# A helical minibinder against a Patescibacteria phosphotransferase

The starting design was a 77-residue minibinder that laid two helices across a phosphotransferase from the Patescibacteria group.

Target sequence: MNLRSGQFTPLIPTPPFALNKKLFDKKIYMNEQYKFAETKNSIDQLEFSANEIKTIKNLGLTPEDLQKLLDGQSFAEGSYALIFELPDSDPKVIAKVWKNPKQDSERADHENVALRLLRIRKSKGTPQLKGFLKSATILFEEKIEGKPIENFDKATIKQLAEAIAKVHSINLNSYGKPLTQRKKGTQMDYLNGELEKLRDYLSLLPDSTGTKLLIEQSINKTESEAKKKPEAFCGNDFTLIHFDLNRNNILRSNISDKIILIDWEQTSAGDGAMDIAKLFLKLNFNDEQKKDFLIEYENKLSKKDEYFQDRLSVHEPLVLINSILWRLRVLKDAPETTSSINEAQFFDRVRKNLDQELHSMQNFLKNNHQE

Starting binder sequence: NREERYERLREEYMALLEELDEFFERVDKRIEEFEKKDDDDEDDEEEQDEFIQKFLERLQQIMFKMREVKERMEELE

A model of the two together, with the target as the first chain:
């Protein structure tokens, strides 16, 4: 069950009409003699480069196969993408087709770039990239035969910590999202940018909620705590972060028994401590699990990070506040009457988790409790 | 006219898309070269990080141009 995708939203909107006809007739046929145009249907709305056509041919795809992907005959569904298994592929390949290409094109770009970066570093804990059709917002990657981890015992936590530490050992000298729009600065500059995003998000909430004041106070306290730790935030080293390390994105392979990190569409360059803070929140790690994780994680980082846990202590409330803001927005947009049992269960989980997170935030404000 | 401006922008966008794809192809060949090297050479991490930085910088240049052209096309729609 995907915590981010308990909603069954309408399928991808119809692509813009005007672009397809003129460009298709001139460019696609002249460049590769590729014959999509003989059908003149929804495929005619897409224009492919010569290299995209080469990718289609290398994957053994026919125009009919592409039409099936565009028609949405999927075997699985995520929050933003439909997942298809390609017929007759060996090894097996999946196609990720984003539901809203206009809105989600950047997500597809992020994952395409991240998977290439991870291959440069010889990562064995990520899917192999098999192709990318930017014009169609379709990504092809290795199918991972595996499933989410249900129980994080000490041995599993060690494996997870090692897998993530390997990603976080990539050294970048700037931060930002998308990965191709990074800027120079300190860890404090990075943190201040994230706090500004929270304040912007907060400004969109109605003034009538009593919770808005508590959130504002929590943002201000988080900022104050960071300023008390200048040595932790004066550095300018960053790394690749996944930014969506939840239960559904952490698979154990049935074939290799290794941990595989999937769904890189939220990736950015930033502080590894933020990725870990988000992991701890999403997996609901207790203090013992956090301790076990941090021992293994810090030992496996390629470069010693003396102030890592100081920055983590600031990022934990930050990611908590972000989660609360997201849940409040989801509930604001919730329909009065749900359309399915799955949708009703999704909103019930959001409400339950919001209550738990608000309690955690109130404890943070009191300074009396360590969670 | 408006239709001629739109067509020129589409041609420019498709040229940038070809440039991007050719760049990915060159990067993928370099990745294959890294993968052929001996797995025991951990000294390569600095070289890999330097290549990652250059890769991201070049991507930023191409994708910024593509975004600008796409926005201008959308203004004419």
């Amino acid at each position: 069950m995907n915590l981010r995708s308990g909603q069954f939203t309408p399928l991808i909107p119809t692509p813009p009409f005007a672009l397809n006809k003129k460009l298709f007739d001139k460019k696609i046929y002249m460049n590769e003699q590729y014959k999509f145009a003989e059908t003149k249907n929804s495929i005619d709305q897409l224009e492919f480069s010569a290299n995209e056509i080469k990718t289609i041919k290398n994957l053994g795809l026919t125009p009919e196969d592409l039409q099936k992907l565009l028609d949405g005959q999927s075997f699985a569904e995520g929050s933003y993408a439909l997942i298809f298994e390609l017929p007759d592929s060996d090894p097996k390949v999946i196609a990720k087709v984003w539901k809203n290409p206009k809105q989600d094109s950047e997500r597809a770009d992020h994952e395409n770039v991240a998977l290439r970066l991870l291959r440069i570093r010889k990562s064995k804990g990520t899917p192999q990239l098999k192709g990318f059709l930017k014009s169609a917002t379709i990504l092809f990657e290795e199918k991972i035969e595996g499933k989410p981890i249900e129980n994080f015992d000490k041995a599993t936590i060690k494996q997870l910590a090692e897998a993530i530490a390997k990603v976080h050992s990539i050294n970048l000298n700037s931060y930002g999202k998308p990965l191709t729009q990074r800027k120079k600065g300190t860890q404090m500059d990075y943190l201040n940018g994230e706090l500004e995003k929270l304040r912007d998000y907060l400004s969109l909430l109605p003034d009538s909620t009593g919770t808005k004041l508590l959130i504002e106070q929590s943002i201000n306290k988080t900022e104050s705590e960071a300023k008390k730790k200048p040595e932790a935030f004066c550095g300018n080293d960053f790394t690749l972060i996944h930014f969506d390390l939840n239960r559904n994105n952490i698979l154990r392979s049935n074939i290799s028994d290794k941990i595989i990190l999937i769904d890189w569409e939220q990736t950015s360059a930033g502080d590894g401590a933020m990725d870990i803070a988000k992991l701890f929140l999403k997996l609901n790690f207790n203090d013992e699990q956090k301790k076990d994780f941090l021992i293994e994680y810090e030992n496996k980082l390629s470069k010693k990070d003396e102030y890592f846990q100081d920055r983590l202590s600031v990022h934990e409330p930050l990611v908590l506040i972000n989660s609360i803001l997201w849940r409040l927005r989801v509930l604001k947009d919730a329909p009065e009457t749900t359309s399915s049992i799955n949708e009703a269960q999704f909103f019930d989980r959001v409400r339950k988790n919001l209550d738990q997170e608000l309690h955690s935030m109130q404890n943070f404000l009191k300074n009396n409790h360590q969670e | 006219n408006r239709e001629e401006r739109y067509e020129r922008l589409r041609e420019e966008y498709m040229a940038l898309l070809e440039e991007l794809d050719e760049f990915f192809e060159r990067v993928d060949k370099r990745i294959e070269e890294f993968e052929k090297k001996d797995d025991d050479d951990e000294d390569d991490e600095e070289e890999q990080d330097e290549f990652i930085q250059k890769f991201l910088e070049r991507l930023q240049q191409i994708m910024f141009k593509m975004r600008e052209v796409k926005e201008r096309m959308e203004e004419l729609e």

Binder helix 1 ran from target E47 and S49 toward K122, forming salt bridges with K54, R116 and R119 along the way. Helix 2 covered the target's hydrophobic V113, L117 and I120 and reached its loop from N171 to R182. All structures and outcomes described here were computed, and none was confirmed by experiment.

## D21T/F24Y/L59A

The calculation favored D21T/F24Y/L59A over the starting design, making it the running best. Binder T21 kept the hydrogen bond to target S49 while removing a negative charge beside E52, which plausibly relieved repulsion. Y24 lay against target R116 as phenylalanine had, and A59 gave up leucine's contacts with V113 and T180. No mutation was tested alone, so the gain belonged to the set.

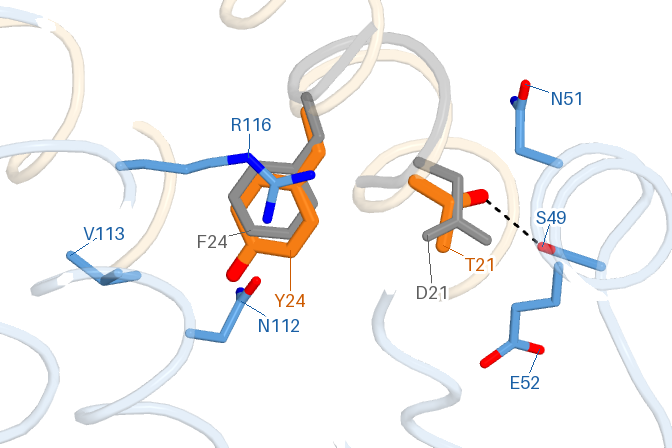
D21T and F24Y near target S49, E52 and R116, with old side chains gray, new ones orange and target residues blue. These views use one predicted model apiece and draw its polar contacts as dashes; the text goes by what most predictions agree on, which may be fewer bonds.

## I52S/E57D/F64K/E71A

I52S/E57D/F64K/E71A was computed to be neutral and was not retained. Binder S52 only grazed target L117 and I120, which isoleucine had covered, while D57 preserved the salt bridge to R182. Binder positions 64 and 71 had no lasting contact before or after. New hydrogen bonds to the target loop may have offset the lost packing.

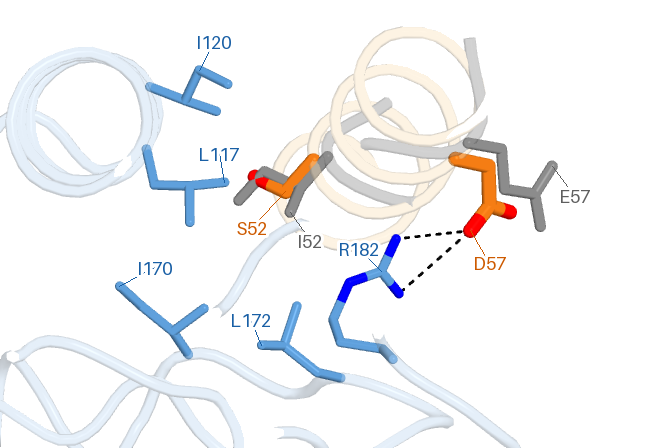
I52S and E57D with target L117, I120 and R182.

## Y24F/F34L/E45K/E57A

Y24F/F34L/E45K/E57A was predicted to be tolerated, leaving the running best unchanged. Binder position 24 met target R116 with or without its hydroxyl, and L34 lost contact with I120 but kept the backbone hydrogen bond to K122. The salt bridges from binder positions 45 and 57 to target R121 and R182 disappeared, suggesting that neither was essential.

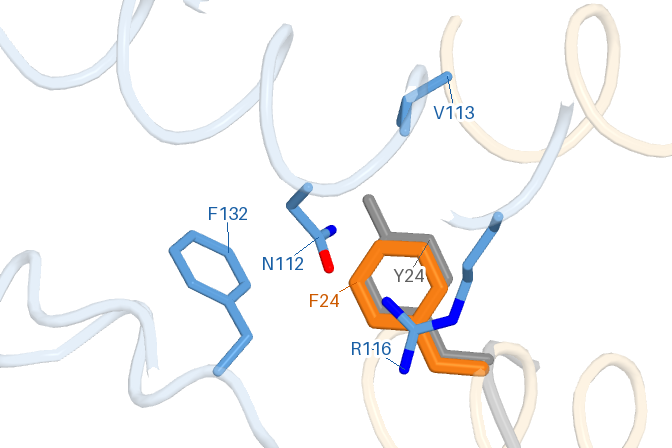
Y24F beside target N112, V113, R116 and F132.

## E45Q/I52S/Q53N/Q60A

E45Q/I52S/Q53N/Q60A was computed to be favorable, and all four mutations were carried forward. Binder Q53 had hydrogen-bonded to the backbone of target N171; the shorter N53 bonded to that of N173 as well. Q45 lost its salt bridge to target R121, S52 drew back from L117 and I120, and A60 kept L179 but released R182. Elsewhere, binder D40 gained a salt bridge to target K122. A closer fit to the loop may have helped, although no variant isolated it.

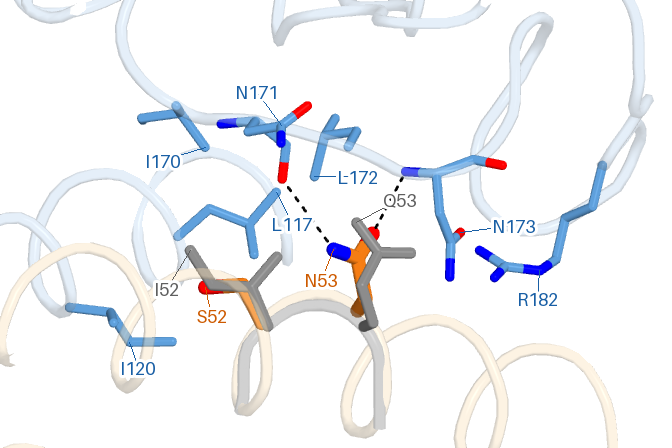
Q53N and I52S with target L117, I120, N171 and N173.

## E18A/D28N/E32K/E57G

Against the new running best, E18A/D28N/E32K/E57G made little computed difference and was set aside. Binder A18 lost the hydrogen bond to the backbone of target A50, and N28 replaced the salt bridge to R116 with a hydrogen bond, apparently an adequate substitute. Binder positions 32 and 57 had little contact to lose.

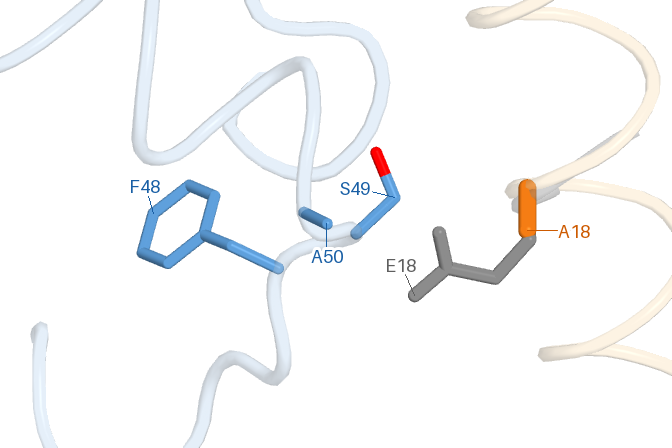
E18A beside target F48, S49 and A50.

## M14E/E35Y/L56E/E57Q

M14E/E35Y/L56E/E57Q was disfavored by the calculation and discarded. Binder E14 brought a like charge close to target E47, where methionine had rested, and Y35 traded the R119 salt bridge for contact with K122. E56 gained a salt bridge to target R182 and a hydrogen bond to the L179 backbone but left L117, while Q57 made no lasting contact. The new polar bonds apparently failed to repay these costs.

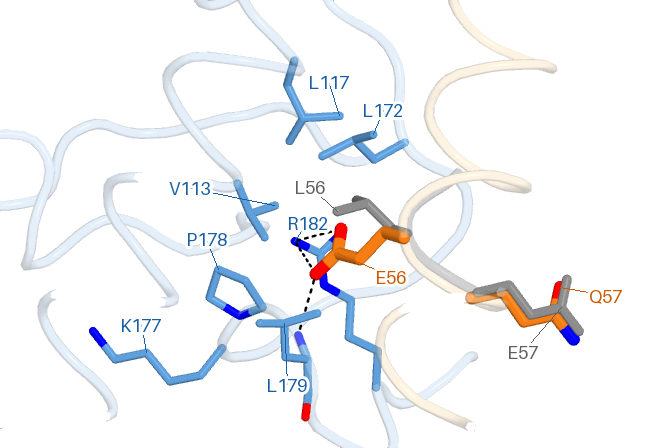
L56E and E57Q with target L117, P178, L179 and R182.

## M14W/F55H/L56A/E57K

M14W/F55H/L56A/E57K was predicted to be severely damaging. Binder W14 spread from target E47 onto F48 and S49, and K57 stayed clear of the target. H55 lost target L117, while A56 lost both V113 and L117 and only brushed P178. Weakening two neighboring contacts on this hydrophobic patch was a likely cause.

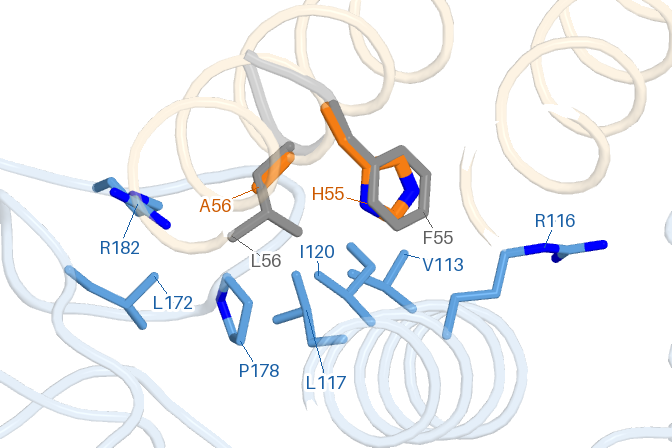
F55H and L56A with target V113, R116, L117 and P178.

## K37E/Q48L/D49E/E57N

The calculation disfavored K37E/Q48L/D49E/E57N. Binder E49 kept aspartate's charge but lost its salt bridge to target R121, its contact with I170 and its hydrogen bond to the N171 backbone, suggesting that side-chain length mattered. L48 also let go of target R121, and E37 lost the backbone hydrogen bond to K122, so the cost could have been shared. Binder N57 remained peripheral.

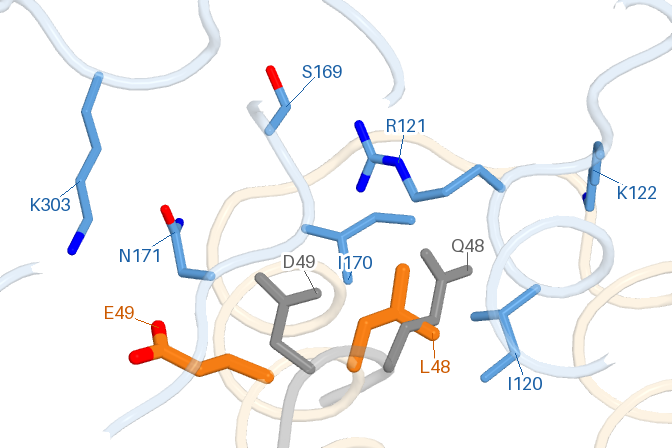
D49E and Q48L with target I120, R121, I170 and N171.

## L17D/D49Y/E57Y/M63H

L17D/D49Y/E57Y/M63H was computed to be unfavorable. Binder L17 had rested against target S49 and K134; aspartate instead hydrogen-bonded to S135 and sat near the like-charged E52. Y49 still touched target N171 but lost aspartate's polar bonds. These changes seemed likelier causes than binder Y57, which stayed marginal, or H63, which added contact with target K134.

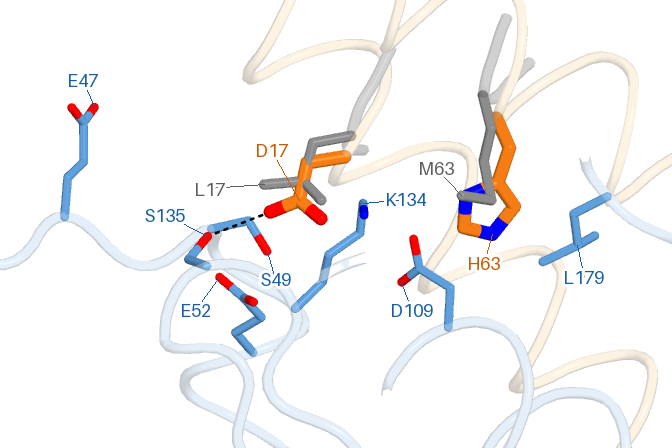
L17D and M63H with target S49, E52, D109, K134 and S135.

## E18L/L20Q/E22S/F55V

The calculation neither favored nor disfavored E18L/L20Q/E22S/F55V, and the running best stood. Binder L18 lost the bond to target A50, Q20 loosened from K134, and S22 gained a hydrogen bond to N51. V55 only skimmed the patch that phenylalanine had covered. The ring thus appeared dispensable here, perhaps because binder L56 remained or the new bonds to target N51 compensated.

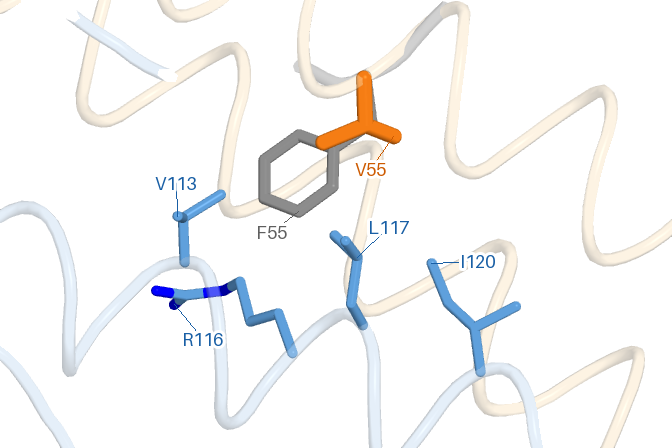
F55V with target V113, R116, L117 and I120.

## D28P/E35Q/D49E

D28P/E35Q/D49E was strongly disfavored by the calculation. The mutations removed these positions' salt bridges to target R116, R119 and R121, respectively. Unlike the tolerated asparagine, binder P28 offered no replacement hydrogen bond, and proline may also have strained helix 1.

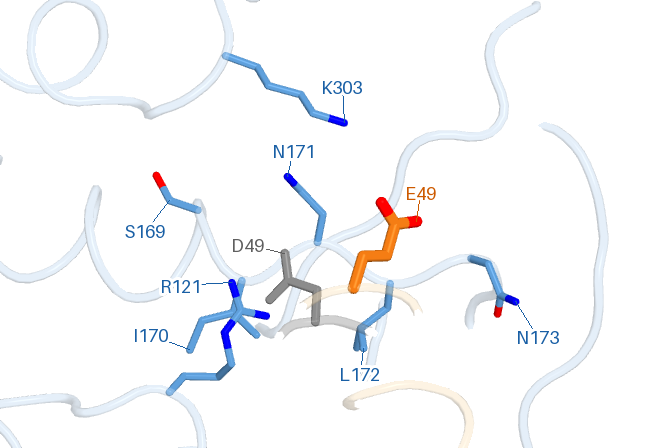
D49E beside target R121, I170 and N171.

## L17R/F34W/F51L

L17R/F34W/F51L was predicted to be damaging. Binder R17 exchanged leucine's packing for hydrogen bonds to target S135 and the E47 backbone. L51 kept contact with target I120, whereas W34 lost it. Because the same loss had been tolerated with L34, binder position 17 was the more plausible source of the cost.

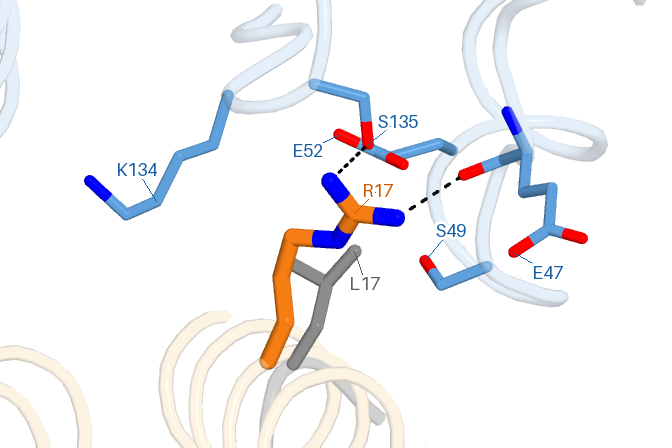
L17R with target E47, S49, K134 and S135.

## Y24W/Q45D/L56E

Y24W/Q45D/L56E was computed to be unfavorable. Binder W24 added contacts with target F132 and K134, and D45 restored a salt bridge to R121. E56 again bonded to target R182 and L179, this time leaving both V113 and L117. Lost hydrophobic cover may have outweighed the additions, although binder D40 also lost its salt bridge to target K122.

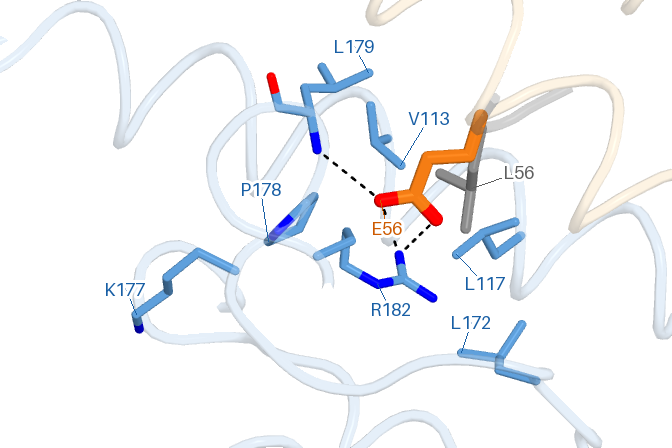
L56E with target V113, L117, L179 and R182.

## D21T/F24Y/E45Q/I52S/Q53N/L59A/Q60A

The best design overall combined D21T/F24Y/L59A with E45Q/I52S/Q53N/Q60A. It was favored over the start, and its interface was predicted with confidence.

Final binder sequence: NREERYERLREEYMALLEELTEFYERVDKRIEEFEKKDDDDEDDQEEQDEFSNKFLERAAQIMFKMREVKERMEELE

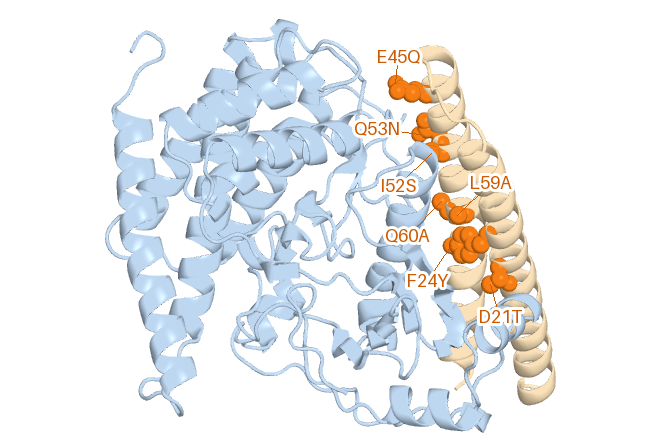
The final complex, with the target pale blue, the binder pale orange and side chains that differ from the start as orange spheres.

Because mutations always came in groups, preferences at single positions remained inferences. The predictions favored leucine at binder position 56, against target V113, L117 and P178, and at position 17, against S49 and K134. Along the target loop they favored short polar binder side chains: D49 linking R121 to the N171 backbone, and N53 bonding to the backbone of N171 and N173. On helix 1 they favored an uncharged hydrogen-bonding residue at 21, aspartate or asparagine at 28 for target R116, and glutamate at 35 for R119. Binder positions 18, 52, 55 and 57 accepted smaller side chains.

The predictions disfavored acids near target E47 or E52, charge at binder positions 17 or 56, larger residues at 49, proline at 28, and weakening 55 and 56 together. Added polar bonds did not rescue variants that had given up either of the two key leucines.